# Tuning a nanobody against a Chlamydiia lipoprotein

The starting design is a nanobody that rests all three CDR loops and part of its framework on a Type VI lipoprotein IgE-like C-terminal domain-containing protein from a Chlamydiia bacterium. Every structure and binding effect described here is predicted, and none is measured.

Target sequence: MNRMRLGICLLLFALVTSCTAQKQEETLTIQIRTTKSTNRGTPLYMIVKEATMAEYLLDDYHEIATQSFWKESEEKHLVKKVIIPGKTNKIVIDVPKKEGSMGLYFIFSNPGECWKYMIDQPQSKRVKVLLGEDQYEAINVYDG

Starting nanobody: EVQLVESGGGLVQAGGSLRLSCVASGITSRSPLMAWYRQPPGNERDWVATIDDGGTDYADSVKGRFTVSRDNAKNTLYLQMNSLEPEDTATYYCWDGIRMIWGQGTLVTVSS

Computed backbone of the complex, before any changes:
């Protein structure tokens, strides 16, 4: 490879990167697969929020569900999304470039034990979720 | 006790319009999450539209023709249905996502 062309490409890349570097967020992509029997056929909320391990472990279903229904979400680090049974849903969330974790919470009407999940270092991750009738059945996390 | 009562169904020619209403009896707090479903004759109940505080969403088959809205002062959910097709023939149900209750339904018949 010609070093002159590589140097020019790096300069052009740096200029393009400088323009795009004004964007100070990375993304977390969540793909939600459902069936028509998910949540017994009715819509449910998914909540995504910043959480430490301590906060996540203490997060109680009743408390999170009540907050999701009645409180306005804080815009930057909390996302509320309606999941429709029978659809595949793709949600892209902007996340800060800082170290941290995200909690995923699925507000089933009659929840099983698998209603919340913690994603460590969510930046540039892809998450695939399978929602069953009363709980999530699988969550797989992939880099990039 | 909260009940949902749908109205506005009827017989309409293809290409026509109808507006459905769903009145929630009783009360001071509205549900932030509401939906419309429909059940075609002999088929399972299908999702039509959802409204919550963050906005609206629609099934692909009705997108651009149907509009969900609400009047919080009247505790009423609406479904405006335009450009109706025979395939829209169904019983339409209102659903409350907080109270997890269904209305009794209103029949829409679209003739060709």
């Amino acid at each position: 490879m010609n070093r002159m062309r590589l140097g020019i490409c790096l300069l052009l890349f740096a200029l393009v990167t400088s323009c795009t570097a004004q964007k100070q967020e990375e993304t977390l992509t969540i793909q939600i697969r459902t069936t028509k029997s998910t949540n017994r056929g009715t819509p449910l909320y998914m909540i995504v929020k910043e959480a430490t391990m301590a906060e996540y472990l203490l997060d109680d279903y009743h408390e999170i569900a009540t907050q999701s229904f009645w409180k306005e979400s804080e815009e930057k680090h909390l996302v509320k999304k309606v999941i429709i049974p029978g659809k595949t849903n793709k949600i892209v969330i902007d996340v800060p470039k800082k170290e941290g974790s995200m909690g995923l919470y699925f507000i089933f009407s009659n929840p099983g034990e698998c209603w919340k999940y913690m994603i460590d270092q969510p930046q540039s991750k892809r998450v695939k979720v399978l929602l069953g009738e009363d709980q999530y059945e699988a969550i797989n996390v992939y880099d990039g | 006790e909260v009940q949902l009562v749908e109205s506005g169904g009827g017989l309409v020619q293809a290409g026509g319009s109808l507006r459905l209403s769903c009145v929630a009896s009783g009360i001071t707090s509205r549900s932030p999450l509401m939906a419309w479903y429909r059940q075609p004759p002999g088929n399972e109940r299908d999702w039509v539209a959802t409204i919550d505080d963050g906005g609206t969403d629609y099934a692909d088959s009705v997108k651009g023709r149907f509009t969900v809205s609400r009047d919080n002062a009247k505790n009423t959910l609406y479904l405006q249905m335009n450009s109706l097709e025979p395939e829209d023939t169904a019983t339409y149900y209102c659903w409350d996502g907080i109270r997890m209750i269904w209305g009794q339904g209103t029949l829409v018949t679209v003739s060709s």

Positions are counted sequentially along each chain, without an antibody numbering scheme. The nanobody's P32 and I98 lie against the target's helical F69 and W70, while its L33 and D52 meet Y45 and V82 on the target's strands. Its Y37, W95 and W102 cover the target loop from G41 to P43, and its D46 and D57 form salt bridges with the target's K36 and K87.

Each mutant is built on the best design so far, the baseline, and compared with it.

## 1. What does reversing the charge at position 57 do?

Changing D to K at position 57, in CDR2, gives a mutant that ranks lower. The original aspartate pairs with the target's K87, whereas the mutant has no reliable pose. Repulsion between the two lysines is a plausible cause, and the baseline keeps D57.

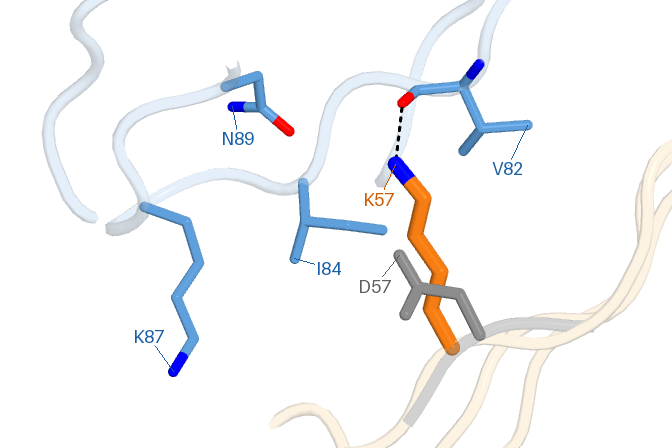
D to K at position 57 near the target's V82, I84, K87 and N89, with the old side chain gray, the new one orange and target residues blue. Here and below, any dashes link polar atoms that lie close in one sampled model; a bond that most other predictions lack is treated as absent in the text.

## 2. How does alanine fare at position 98?

With I to A at position 98, in CDR3, the modelled interaction gets stronger. Alanine touches the target's F69 and W70 just as isoleucine does, and the nanobody's L33 now reaches F69 too. Trimming the side chain probably lets these rings settle closer to the binder. A98 joins the baseline.

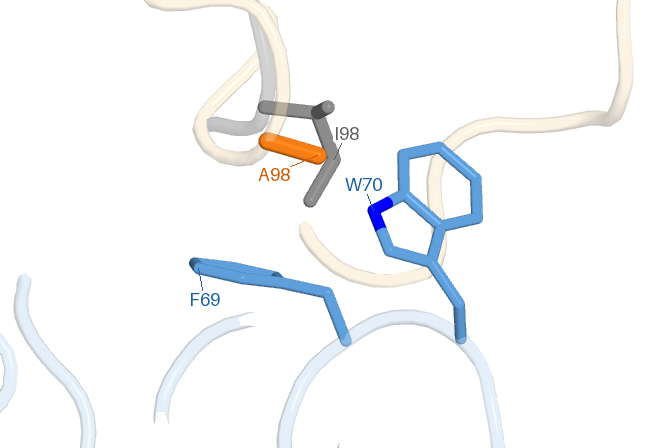
I to A at position 98 beside the target's F69 and W70.

## 3. What happens with an aromatic ring at position 52?

The mutation D to F at position 52, in CDR2, is far inferior by the score. Aspartate hydrogen-bonds to the target's Y45 and lies against both Y45 and V82. Phenylalanine cannot make that bond, which may matter in this baseline, but no dependable pose emerges to check the idea. D52 stays.

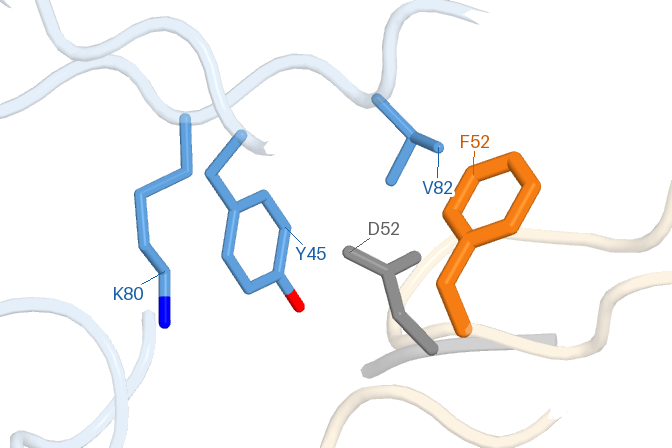
D to F at position 52, with the target's Y45, K80 and V82.

## 4. How does an amide compare with the acid at position 52?

Swapping D to N at position 52 also ranks far lower, and the pose is again uncertain. Asparagine is about the same size as aspartate, so bulk is an unlikely explanation. Its neutral amide may be a poorer partner for the hydroxyl of the target's Y45. The baseline is unchanged.

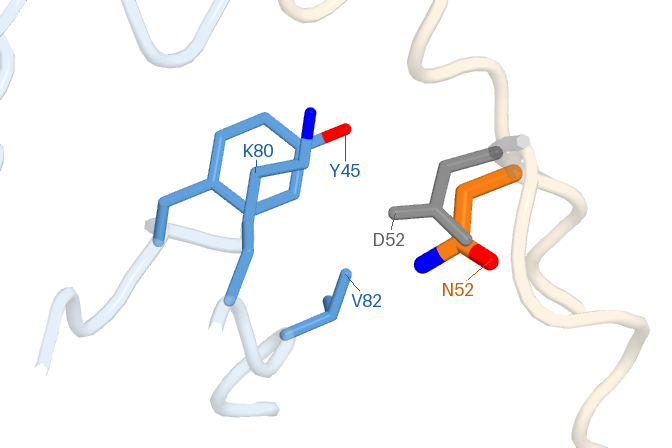
D to N at position 52, with the target's Y45, K80 and V82.

## 5. What does arginine do at position 29?

S to R at position 29, in CDR1, is superior by the score. Serine only grazes the target's W70, while arginine lies along it and hydrogen-bonds to its backbone. The nanobody's D53 also gains a salt bridge with the target's K71. A long side chain with a polar tip seems to suit this end of the helix, and R29 is carried forward alongside A98.

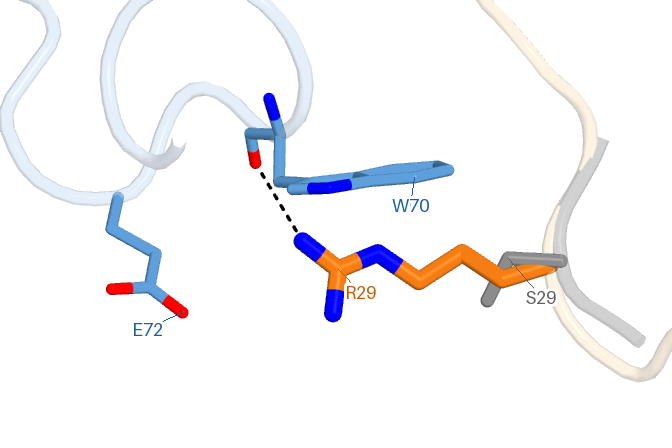
S to R at position 29 near the target's W70 and E72.

## 6. How does phenylalanine at position 52 behave alongside R29?

On the updated baseline, D to F at position 52 makes the modelled interaction much weaker. The ring touches the target's V82, but the hydrogen bond and packing with Y45 are gone. The nanobody's L33 also leaves the target's F69, and its D53 loses K71, suggesting that the disturbance spreads to neighbouring residues. D52 is retained.

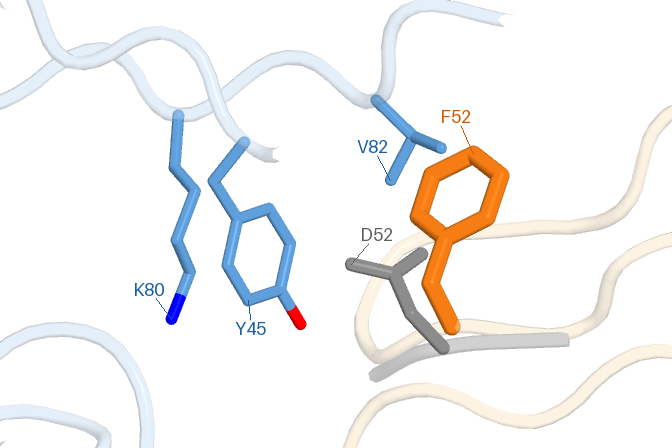
D to F at position 52 in the R29 design, with the target's Y45, K80 and V82.

## 7. What is the effect of a positive charge at position 58?

Y to R at position 58, in CDR2, leaves the ranking about level. Tyrosine only brushes the target's K87, and arginine finds no lasting partner. There seems to be little at stake at this fringe position, and the baseline keeps Y58.

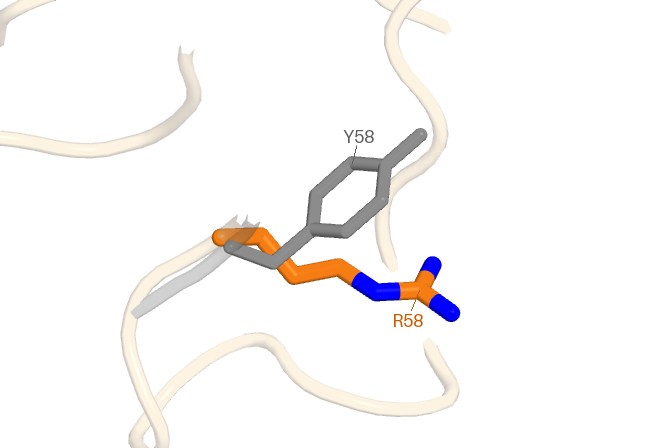
Y to R at position 58, with no target residue close enough to draw.

## 8. What happens when isoleucine returns to position 98?

Reverting A to I at position 98 ranks far lower. Isoleucine still meets the target's F69 and W70, but the nanobody loses the L33 contact with F69 and the D53 salt bridge with K71. The larger side chain may hold the helix away from the other loops. A98 stays.

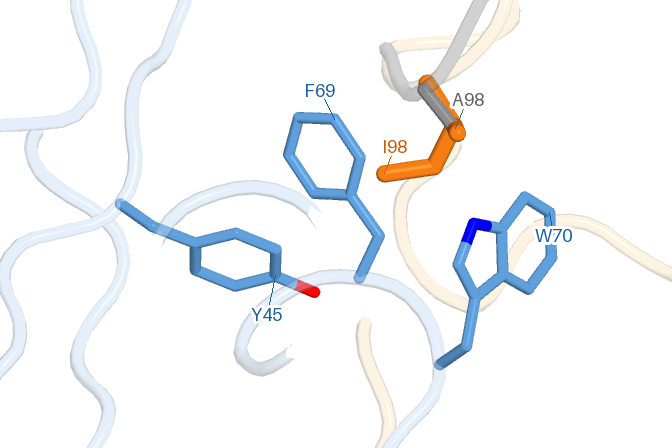
A to I at position 98, with the target's Y45, F69 and W70.

## 9. Where does valine at position 98 stand?

With A to V at position 98, the mutant is inferior by the score. Valine keeps both aromatic partners, and the nanobody's Y37 gains packing against the target's G41. Yet the same L33 and D53 contacts disappear as with isoleucine, so even this shorter branched side chain appears to crowd the site. The baseline holds.

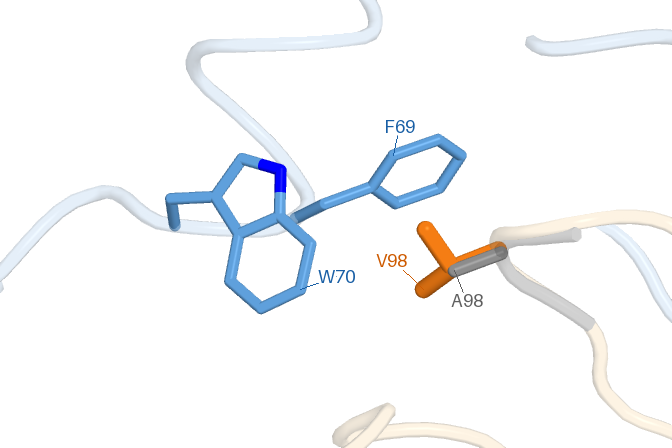
A to V at position 98 beside the target's F69 and W70.

## 10. How does tryptophan compare with arginine at position 29?

The modelled interaction gets weaker with R to W at position 29. Arginine's packing and backbone hydrogen bond with the target's W70 give way to no persistent contact. The nanobody's D52 also slips off the target's V82, and its D53 loses K71. A rigid ring presumably cannot follow the path of a flexible arginine, so R29 remains.

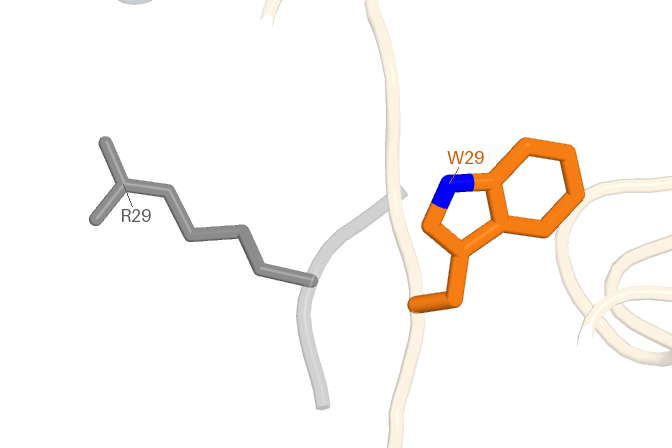
R to W at position 29, with the old binder laid onto the new pose and no target residue near enough to draw.

## 11. What does a longer acid do at position 57?

D to E at position 57 scores about the same as the baseline. Glutamate gives up the salt bridge with the target's K87 and merely skims K81, while the nanobody's D53 loses its bridge to K71. The K87 pairing therefore looks dispensable, and the earlier lysine may have suffered more from its positive charge than from the missing bridge. D57 is kept.

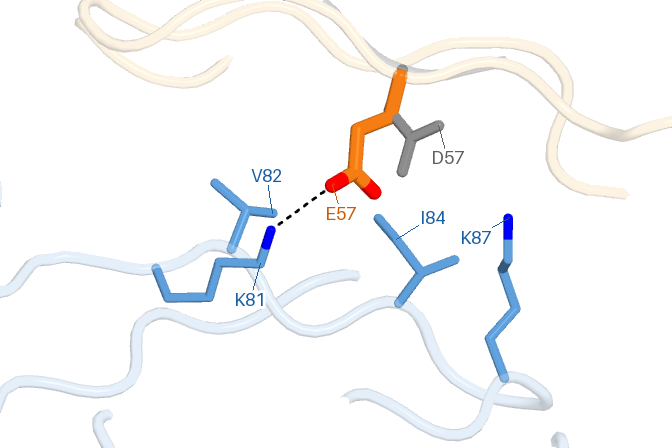
D to E at position 57 near the target's K81, V82, I84 and K87.

## 12. How does asparagine at position 52 behave alongside R29?

Repeating D to N at position 52 on this baseline gives a mutant that is far inferior by the score. In place of aspartate's hydrogen bond to the target's Y45 and its packing with Y45 and V82, there is no trustworthy pose. R29 apparently cannot compensate, and D52 stays.

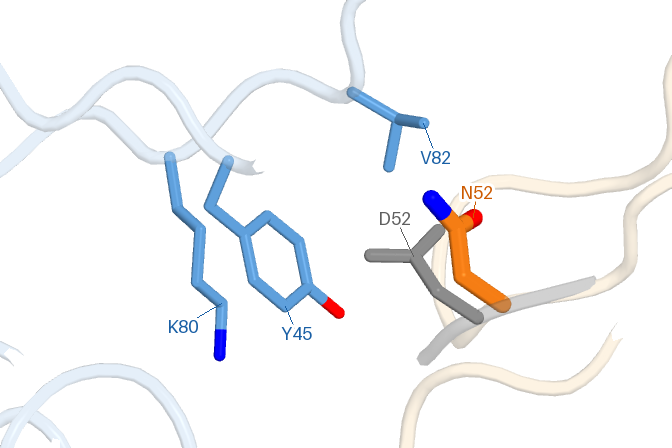
D to N at position 52 in the R29 design, with the target's Y45, K80 and V82.

## 13. What about a hydroxyl at position 98?

A to T at position 98 ranks lower. Threonine touches the target's F69 and W70, but once more the nanobody's L33 loses F69 and its D53 loses K71. Threonine, valine and isoleucine all branch at the first side-chain carbon, which points to shape more than polarity as the problem. The baseline keeps A98.

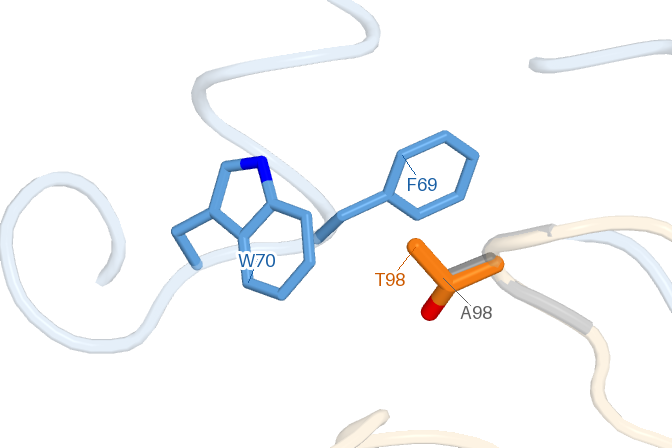
A to T at position 98 beside the target's F69 and W70.

## 14. What follows from replacing the proline at position 32?

P to N at position 32, in CDR1, makes the modelled interaction stronger. Proline simply rests on the target's F69 and W70. Asparagine hydrogen-bonds to the target's Y45 and the backbone of S68, forms a backbone-to-backbone bond with F69, and packs against F69 and K71. The nanobody's R99 picks up W70, although its D52 lets go of V82.

Unlike proline, asparagine has hydrogen-bond donors in both its side chain and its backbone, which probably helps it tie the target's helix and strand to one spot. N32 enters the baseline with R29 and A98.

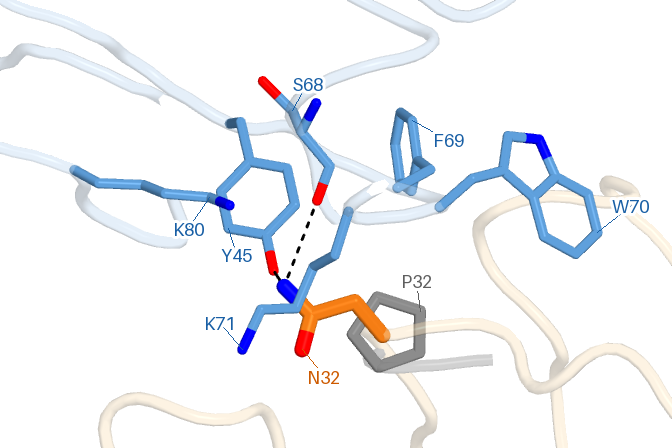
P to N at position 32 among the target's Y45, S68, F69, W70, K71 and K80.

## 15. How does phenylalanine fare at position 29?

R to F at position 29 is inferior by the score. In this baseline, arginine lies on the target's W70 and forms a salt bridge with E72, and phenylalanine preserves only the W70 contact. The nanobody's D53 trades the target's K71 for K80, and its D52 stops packing against Y45. As with tryptophan, a ring seems a poor substitute for arginine's polar tip. R29 stays.

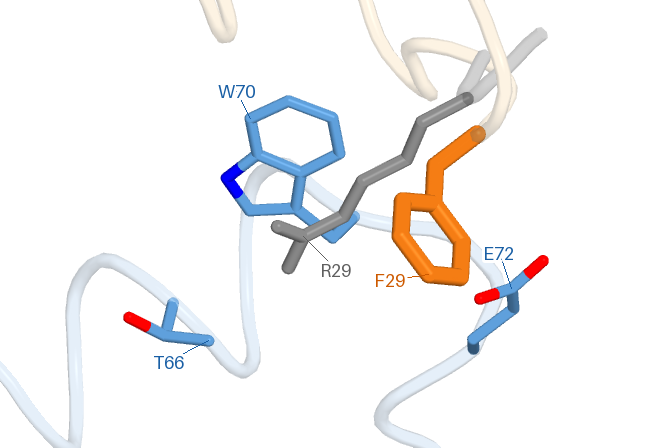
R to F at position 29 near the target's T66, W70 and E72.

## 16. How does phenylalanine at position 52 behave alongside N32?

This time, D to F at position 52 leaves the modelled interaction essentially unchanged. The ring gives up aspartate's hydrogen bond but packs against the target's Y45 and V82. The nanobody's N32 adds a bond from its backbone to Y45 and another to the backbone of F69, while its L33 moves from V82 to P43.

With N32 supplying polar contacts to Y45, the aspartate may no longer be needed for that job. The mutant brings no clear gain, so the baseline keeps D52.

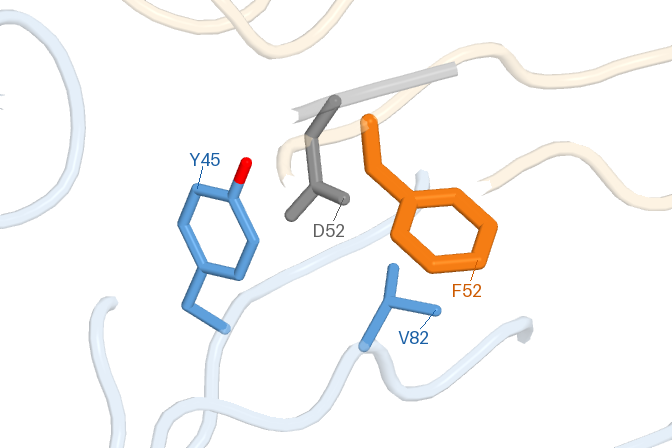
D to F at position 52 in the N32 design, with the target's Y45 and V82.

## What this target wants from a binder

The best design is mutant 14, which carries S to R at position 29, P to N at position 32 and I to A at position 98. It ranks far higher than the starting nanobody, and its interface is predicted with confidence.

Final nanobody: EVQLVESGGGLVQAGGSLRLSCVASGITRRSNLMAWYRQPPGNERDWVATIDDGGTDYADSVKGRFTVSRDNAKNTLYLQMNSLEPEDTATYYCWDGARMIWGQGTLVTVSS

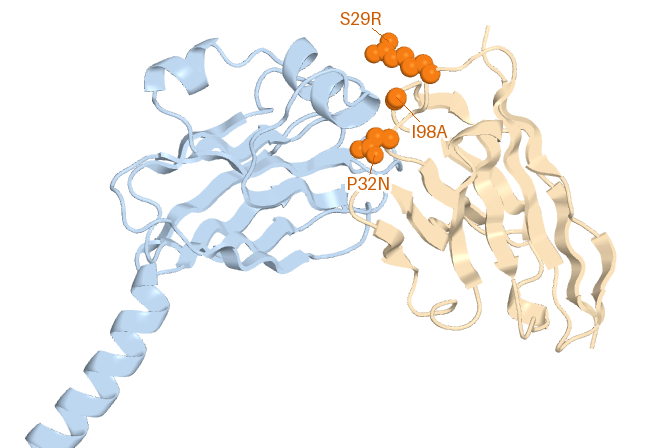
The final complex, with the target pale blue, the nanobody pale orange and the side chains that differ from the start as orange spheres.

The predictions favor a close fit around the target's Y45 and its F69 to E72 stretch. On the nanobody, that means a small alanine at 98 against F69 and W70, an asparagine at 32 bonding to Y45 and the helix backbone, and a long, positive arginine at 29 reaching W70 and E72. Aspartate at 52 is the most dependable partner for Y45, with phenylalanine matching it only once N32 is present.

The nanobody's L33, Y37, D46, W47, D53, W95, M100 and W102 supply further contacts, though none is mutated here, so their preferences are untested. Positions 57 and 58 appear more peripheral.

The predictions disfavor branched side chains at 98, aromatic rings at 29, lysine at 57, and replacing D52 with asparagine or phenylalanine while position 32 is still proline.